How does a nanobody grip a surface where greasy side chains and exposed backbone lie beside charged groups? That is the problem posed by this target, a pyridine nucleotide-disulphide oxidoreductase dimerisation domain-containing protein, whose site mixes valines and a methionine on β-strands with arginine, lysine and glutamate.

Target sequence: MDYANVPTAVFSTPPVGAVGLTEAEAAQRGEIDVYVSSFKPLKHTLTGRAERTMMKLVVDRASQRVLGLHMVGADAPEIVQGFAVALKCGATKRDFDATVGIHPTAAEEFVTLREKRN

Starting nanobody: EVQLVESGGGLVQPGGSLRLSCTTSTSLFDILYMGWYRQAPGKQRELVASILGGVLLDYADSMKGRFTISRDNARNTVFLEMNNLTTEDTAVYYCNAIGYNSGGRLRSYWGQGTQVTVSS

The predicted pose of the binder on its target:
């Protein structure tokens, strides 16, 4: 069973969404690159109710496949649901980088992440 | 099951300091969200500070400058250092984490809370 590609969410405040492997699971398979960003979405700064959003990609260093995709913040379940198809199709970090983001959306951050944490 | 254990609460005088700890049974890198909340009697629970993605620190605006969140990844522990405490800070402080349990399920977990009382 490919439980690693099952998208899931917690509908809390803040909401959380995830698909694919955790960092720990991915690290057991080989070397990984982890990309993490946190920001205040533009629409929330306009309302003054600024909760930060976090986005994380877990990438296999050798193949560049995106093994895990994680989000905390408004719209996380909906955004992760959309990206789950990309992971099921075997998308790579290069595929993400080649995708033009829709500005201003929170989701564009997943395709504009460039800074590795490790 | 992910377990959260808060500690460090107690009685302090106004102007004093306290450090709260929340220890998790899993790696902080597998916790997607961790937040400190507080609830005073008769009030709604409010966010104090949070760690996003196990590494990114965020604070409620009203606590900026007095409270510092930090982490020790080796001990799976998040700290809330509270300085210049006033009677307004008296509350039960709760640790919340959203992360994966041992079965690979993403869930929200709460600690039992630790009492902080600021009184002369």
């Amino acid at each position: 069973m490919d439980y690693a590609n099952v998208p899931t969410a917690v509908f809390s405040t803040p909401p959380v969404g995830a698909v694919g492997l955790t960092e720990a699971e991915a690290a057991q398979r080989g070397e990984i690159d982890v990309y993490v960003s946190s920001f205040k979405p533009l629409k929330h700064t306009l309302t003054g109710r600024a909760e930060r959003t976090m986005m994380k990609l877990v990438v296999d260093r050798a193949s560049q496949r995106v093994l895990g995709l994680h989000m905390v913040g408004a719209d996380a379940p909906e955004i992760v649901q959309g990206f789950a198809v990309a992971l099921k199709c075997g998308a790579t970090k290069r595929d993400f980088d080649a995708t033009v983001g829709i500005h201003p959306t929170a989701a564009e951050e997943f395709v504009t992440l460039r800074e590795k944490r490790n | 099951e992910v377990q959260l254990v808060e500690s460090g609460g107690g009685l302090v005088q106004p102007g004093g300091s306290l450090r709260l700890s929340c220890t998790t049974s899993t790696s902080l890198f597998d916790i997607l969200y961790m937040g400190w909340y507080r609830q005073a009697p008769g009030k709604q629970r409010e966010l104090v500070a949070s760690i996003l993605g196990g590494v990114l620190l965020d604070y409620a605006d009203s606590m900026k400058g007095r409270f510092t969140i930090s982490r020790d990844n080796a001990r799976n522990t998040v700290f809330l250092e509270m300085n210049n405490l006033t009677t307004e800070d008296t509350a039960v402080y709760y640790c919340n984490a959203i992360g994966y349990n041992s079965g690979g399920r993403l869930r929200s977990y709460w600690g039992q809370g630790t009492q902080v009382t600021v009184s002369s």

All structures and binding outcomes here come from computation, and none has been measured. Residues are numbered sequentially along each chain, not by an antibody scheme. Every swap is in the binder, and each variant is compared with the current lead, initially the starting nanobody.

Q: Do leucine 32 to lysine, tyrosine 33 to phenylalanine, isoleucine 98 to methionine and leucine 106 to isoleucine together favour or disfavour binding?

A: They strongly disfavour predicted binding. In the current lead, these CDR1 and CDR3 residues cover a largely nonpolar patch including target Val10, Pro14, Val16 and Val72. The variant cannot be placed reliably. Burying lysine near target Val16 may be costly, but four simultaneous swaps obscure the cause.

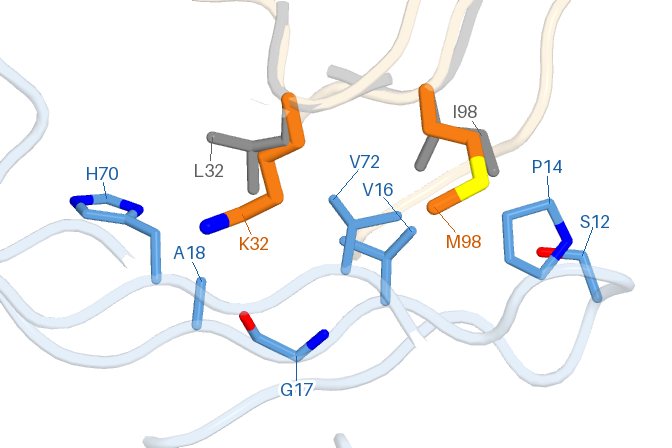
Leucine 32 to lysine and isoleucine 98 to methionine are overlaid on the earlier pose, old side chains gray, new ones orange, and target residues including Val16 and His70 blue. Dashes in these pictures mark polar contacts in a single prediction; the text counts only contacts that most of the models share.

Q: Does combining phenylalanine 29 to leucine, aspartate 30 to glutamate, tyrosine 33 to glycine and serine 108 to proline raise, lower or preserve binding?

A: It lowers predicted binding sharply, leaving no dependable pose. Three of the original residues only graze the target, but binder Tyr33 rests against target Pro14 and Val72. Losing that ring is one plausible cause, and distortion from proline is another.

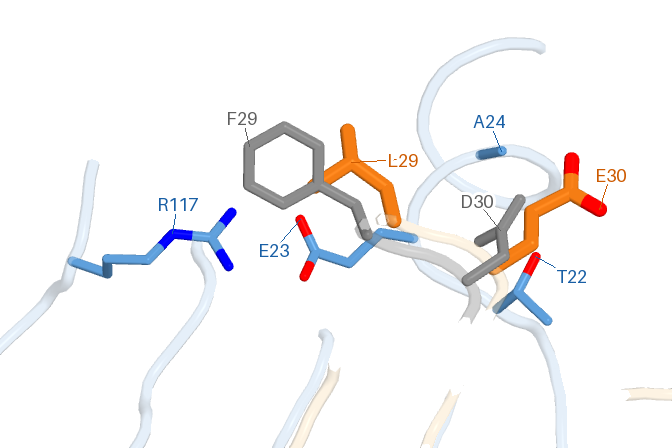
Phenylalanine 29 to leucine and aspartate 30 to glutamate appear near target Thr22, Glu23 and Arg117.

Q: Are phenylalanine 29 to serine, tyrosine 33 to phenylalanine, leucine 52 to isoleucine and aspartate 58 to tyrosine likely to hurt the interaction?

A: Yes, together they are predicted to hurt it. Binder Phe33 keeps target Pro14 but loses Val72. In CDR2, position 52 trades target Arg52 for Val72, and position 58 trades it for Ala50. Gains elsewhere apparently fail to compensate, though no swap is isolated.

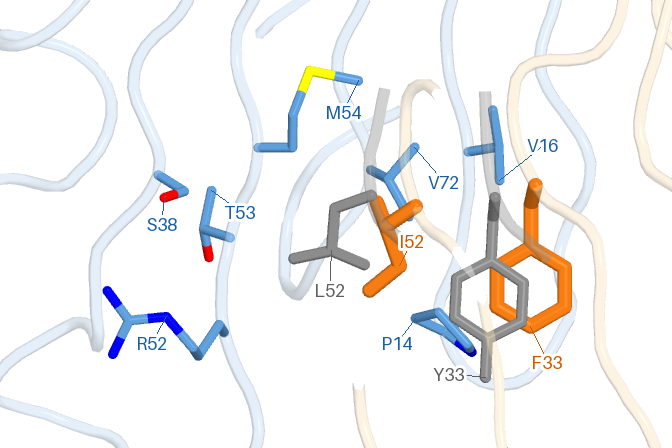
Leucine 52 to isoleucine and tyrosine 33 to phenylalanine appear with target Pro14, Met54 and Val72.

Q: True or false: leucine 32 to isoleucine with leucine 106 to glutamate strengthens binding.

A: False; modelled binding gets much weaker, with no convincing pose. Binder Leu32 normally meets target Val16 and His70, while Leu106 lies on target Thr8 and Val10. A carboxylate probably resists shedding water against that strand, although the branching of Ile32 may also matter.

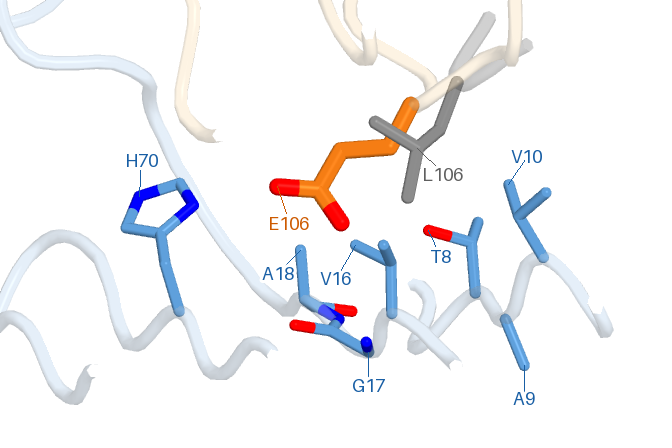
Leucine 106 to glutamate is shown beside target Thr8, Val10 and Val16.

Q: How would binding shift with leucine 32 to tyrosine, glycine 53 to arginine, leucine 56 to isoleucine and tyrosine 100 to lysine?

A: It is expected to weaken. Binder Tyr32 gains a hydrogen bond to target His70, but Arg53 brings positive charge near target Lys56 and Arg117. The binder moves, Ile56 loses the leucine's packing, and framework Tyr37 loses its hydrogen bond to the target's Thr13 backbone. Repulsion and lost contacts may outweigh the gains.

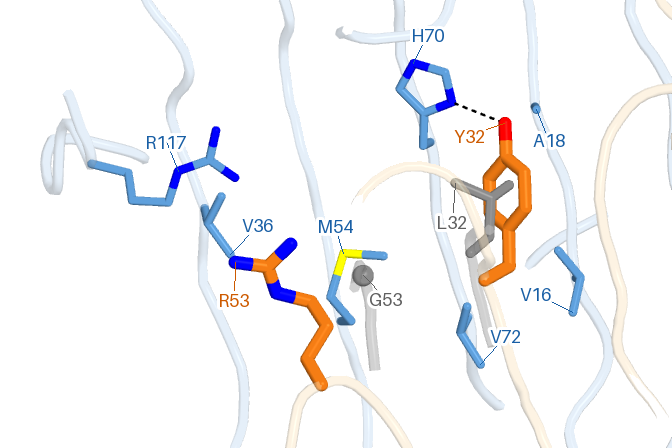
Leucine 32 to tyrosine and glycine 53 to arginine appear with target Met54, His70 and Arg117.

Q: Does aspartate 58 to tyrosine alone favour or disfavour binding?

A: It heavily disfavours computed binding. Binder Asp58 lies against target Arg52, and with tyrosine no trustworthy pose emerges. The larger ring may fit poorly among its present neighbours, but the contacts do not explain so large a loss.

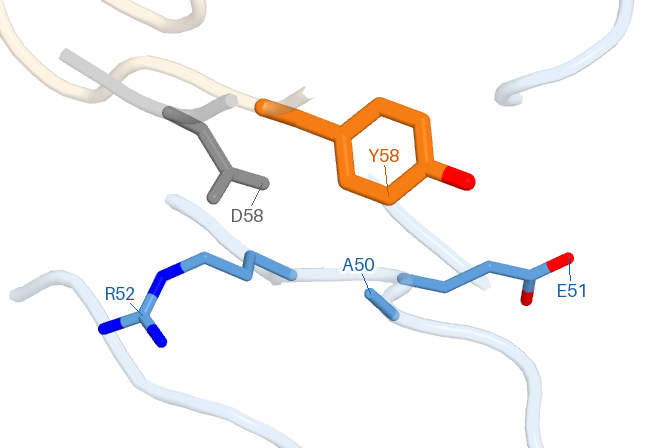
Aspartate 58 to tyrosine is drawn beside target Ala50, Glu51 and Arg52.

Q: Indicate whether tyrosine 33 to isoleucine with leucine 106 to tyrosine raises, lowers or preserves binding.

A: It greatly lowers predicted binding, and the binder's placement becomes uncertain. One swap removes the ring against target Pro14, while the other adds a ring where leucine meets target Thr8 and Val10. Either change in shape could spoil the fit.

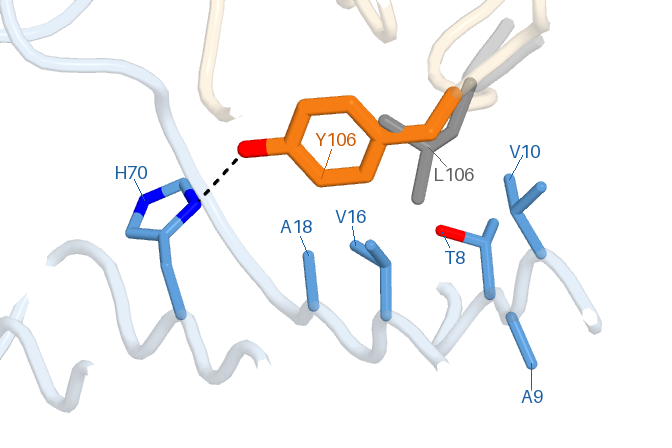
Leucine 106 to tyrosine appears with target Thr8, Val10 and Ala18.

Q: Is serine 102 to arginine likely to hurt the interaction?

A: No, the modelled interaction stays about the same. Neither side chain makes lasting contact with the target, which probably explains why this CDR3 position tolerates a charge. The swap is not carried forward.

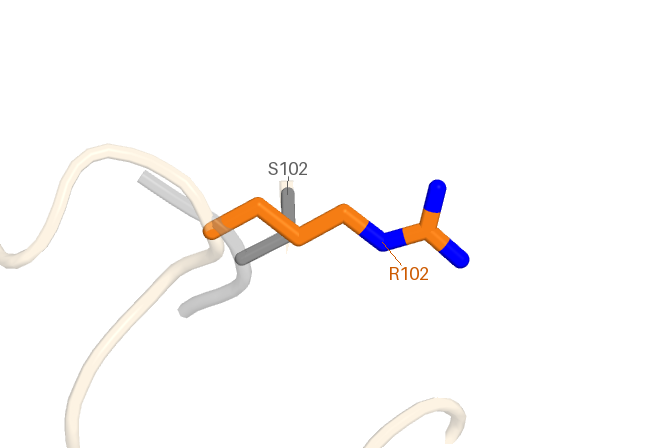
Serine 102 to arginine is shown with no target residue close enough to draw.

Q: True or false: leucine 56 to methionine with aspartate 58 to proline strengthens binding.

A: False; predicted binding gets weaker. Binder Leu56 covers target Val36, Ser38 and Met54, whereas Met56 finds no stable partner, and Pro58 only brushes target Arg52. Together the swaps seem to loosen CDR2's hold.

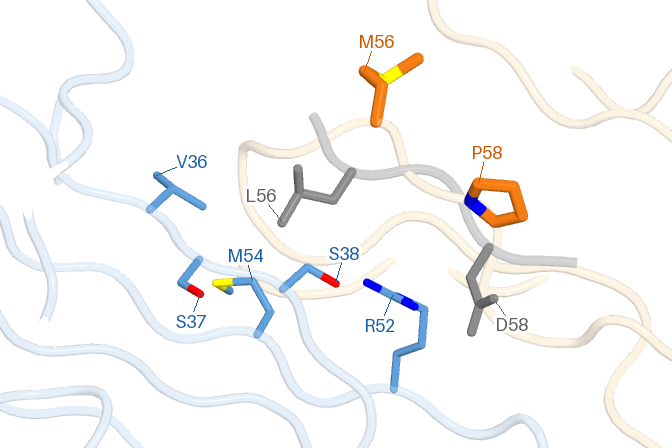
Leucine 56 to methionine and aspartate 58 to proline appear near target Val36, Ser38 and Arg52.

Q: How would binding respond to phenylalanine 29 to serine, leucine 56 to isoleucine, aspartate 58 to asparagine and isoleucine 98 to phenylalanine?

A: It is predicted to weaken severely, with no reliable pose. Binder Ile98 sits against target Val10 and Val16, where phenylalanine may be too bulky. Reshaping binder Leu56 could also disturb packing, so the blame cannot be assigned.

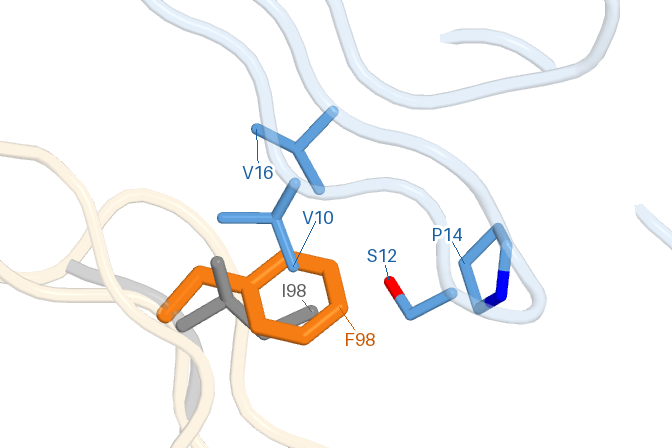
Isoleucine 98 to phenylalanine is shown among target Val10, Pro14 and Val16.

Q: Do phenylalanine 29 to leucine, aspartate 30 to threonine, leucine 32 to threonine and aspartate 58 to alanine favour or disfavour binding?

A: They do neither appreciably in the prediction. Binder Thr32 keeps target Val16 but loses His70, and Ala58 scarcely reaches target Arg52. Binder Leu106 gains a backbone hydrogen bond to target Thr8, perhaps compensating. Neither aspartate appears essential, and the starting nanobody remains the current lead.

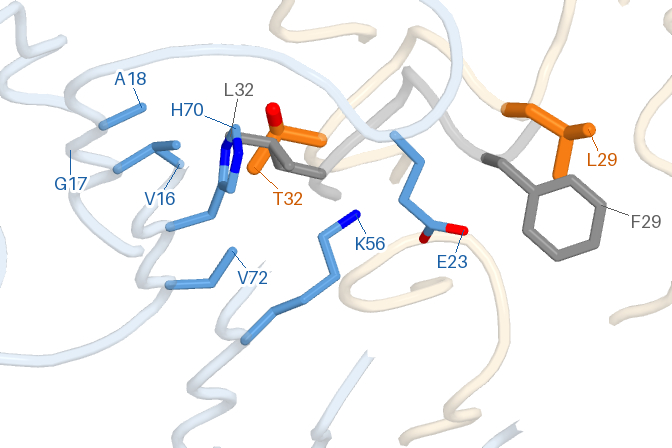
Leucine 32 to threonine and phenylalanine 29 to leucine appear with target Val16, Glu23 and His70.

Q: Does leucine 106 to isoleucine alone raise, lower or preserve binding?

A: It raises predicted binding, and this variant becomes the current lead. Binder Ile106 retains target Thr8 and Val10, adds Ala9, Val16, Gly17 and Ala18, and makes a backbone hydrogen bond to Thr8. As the pose shifts, binder Tyr100 hydrogen-bonds to the target's Gly20 backbone, while Asp58 loses its packing against target Arg52. Moving the side chain's branch seems to seat CDR3 more fully across two strands.

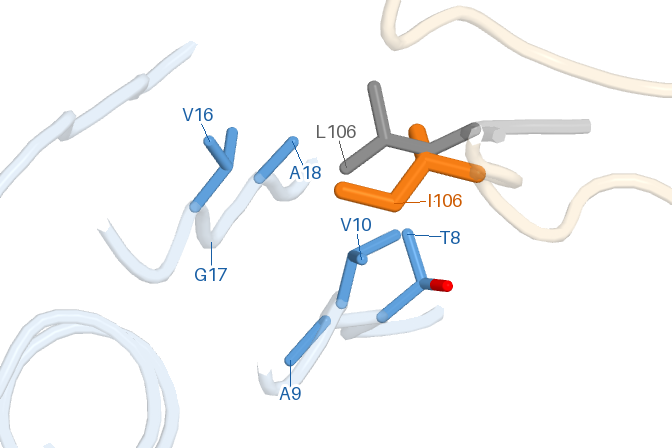
Leucine 106 to isoleucine is drawn against target Thr8 to Val10 and Val16 to Ala18.

Q: Is isoleucine 98 to glutamate likely to hurt the interaction?

A: Yes, it is expected to hurt badly, and no credible pose remains. Target Val10 and Val16 give isoleucine a hydrocarbon surface but offer a carboxylate no partner. Burying an unpaired charge is the likely penalty.

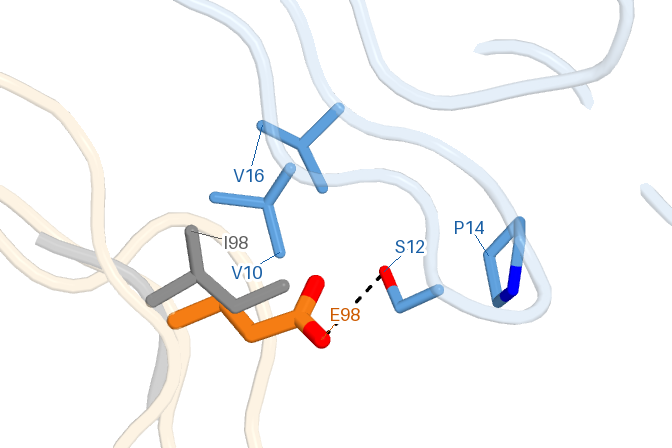
Isoleucine 98 to glutamate appears beside target Val10, Ser12 and Val16.

Q: True or false: glycine 53 to threonine strengthens binding.

A: False; computed binding gets weaker. Binder Gly53 only skims target Arg117, and threonine makes no persistent contact. Elsewhere, binder Asp30 loses a hydrogen bond to target Thr22 and Tyr100 leaves target Thr8, although binder Phe29 gains contacts. Glycine may permit a CDR2 conformation that larger residues resist.

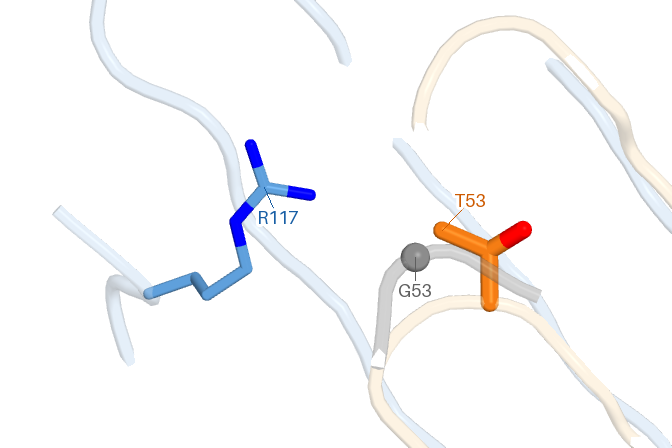
Glycine 53 to threonine is shown near target Arg117.

Q: How would binding shift with leucine 52 to isoleucine, aspartate 58 to tyrosine, tyrosine 100 to leucine and isoleucine 106 back to leucine?

A: It is predicted to strengthen, and all four swaps pass into the current lead. Binder Ile52 adds target Pro14 and Arg52 to its contacts, and Tyr58 lies along target Gly48, Arg49 and Arg52. Binder Leu100 gives up a hydrogen bond but fits against target Ala18, Thr22 and His70, while Leu106 keeps most of isoleucine's contacts. The pose moves, and binder Tyr37 loses its bond to target Thr13. Since Tyr58 alone is unfavourable in the starting nanobody, its effect may depend on its neighbours; no single swap earns the credit.

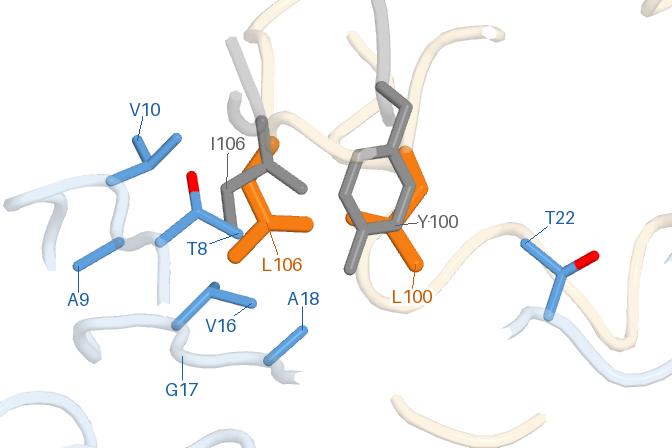
Isoleucine 106 to leucine and tyrosine 100 to leucine appear with target Thr8, Ala18 and Thr22.

Q: Does glycine 54 to glutamate with valine 55 to tryptophan favour or disfavour binding?

A: It favours modelled binding, and both swaps are kept. Binder Val55 hardly reaches target Ser38, whereas Trp55 spreads over target Val36, Ser37, Ser38, Arg52 and Met54, taking over some contacts from binder Leu56. Binder Glu54 just touches the oppositely charged target Arg117. The broad indole plausibly contributes more, but neither swap is tested alone.

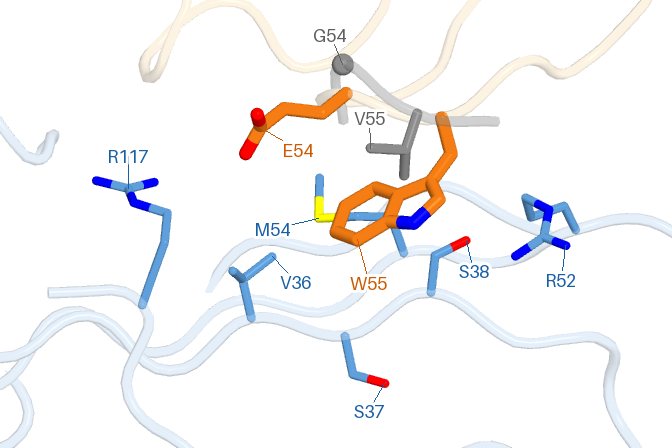
Valine 55 to tryptophan and glycine 54 to glutamate appear with target Val36, Ser38, Met54 and Arg117.

This last variant is the best overall, with a confidently modelled interface and far better predicted binding than the start. It differs from the starting nanobody by Ile52, Glu54, Trp55, Tyr58 and Leu100.

Final sequence: EVQLVESGGGLVQPGGSLRLSCTTSTSLFDILYMGWYRQAPGKQRELVASIIGEWLLYYADSMKGRFTISRDNARNTVFLEMNNLTTEDTAVYYCNAIGLNSGGRLRSYWGQGTQVTVSS

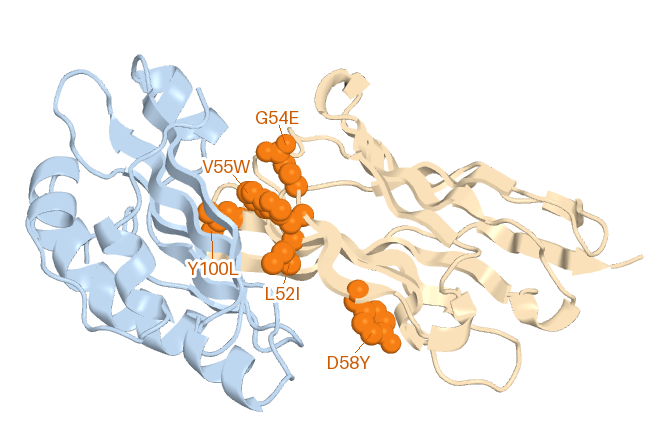
The whole final complex shows the target in pale blue, the binder in pale orange and side chains that differ from the start as orange spheres.

For this target, the predictions favour a mostly nonpolar binding face. Aliphatic binder residues Leu32, Ile98, Leu100 and Leu106 cover the strands around target Val10, Val16, Ala18 and His70, with leucine or isoleucine serving at 106 according to context. Binder Tyr33 and Leu57 meet target Pro14, while branched Ile52 and aromatic Trp55 cover the area around target Arg52 and Met54. Hydrogen bonds involving backbone complete the fit, linking binder Leu106 to target Thr8, binder Phe29 to target Lys56, and binder Asp30 to target Glu23 and Ala24.

The predictions argue against glutamate at binder position 98 and against enlarging Gly53. Less directly, combined swaps warn against charge at 32 or 106, aromatic bulk at 98 or 106, and replacing Tyr33 or Leu56. They favour keeping added charge at the periphery and meeting the target's strands with hydrophobic side chains of matching shape.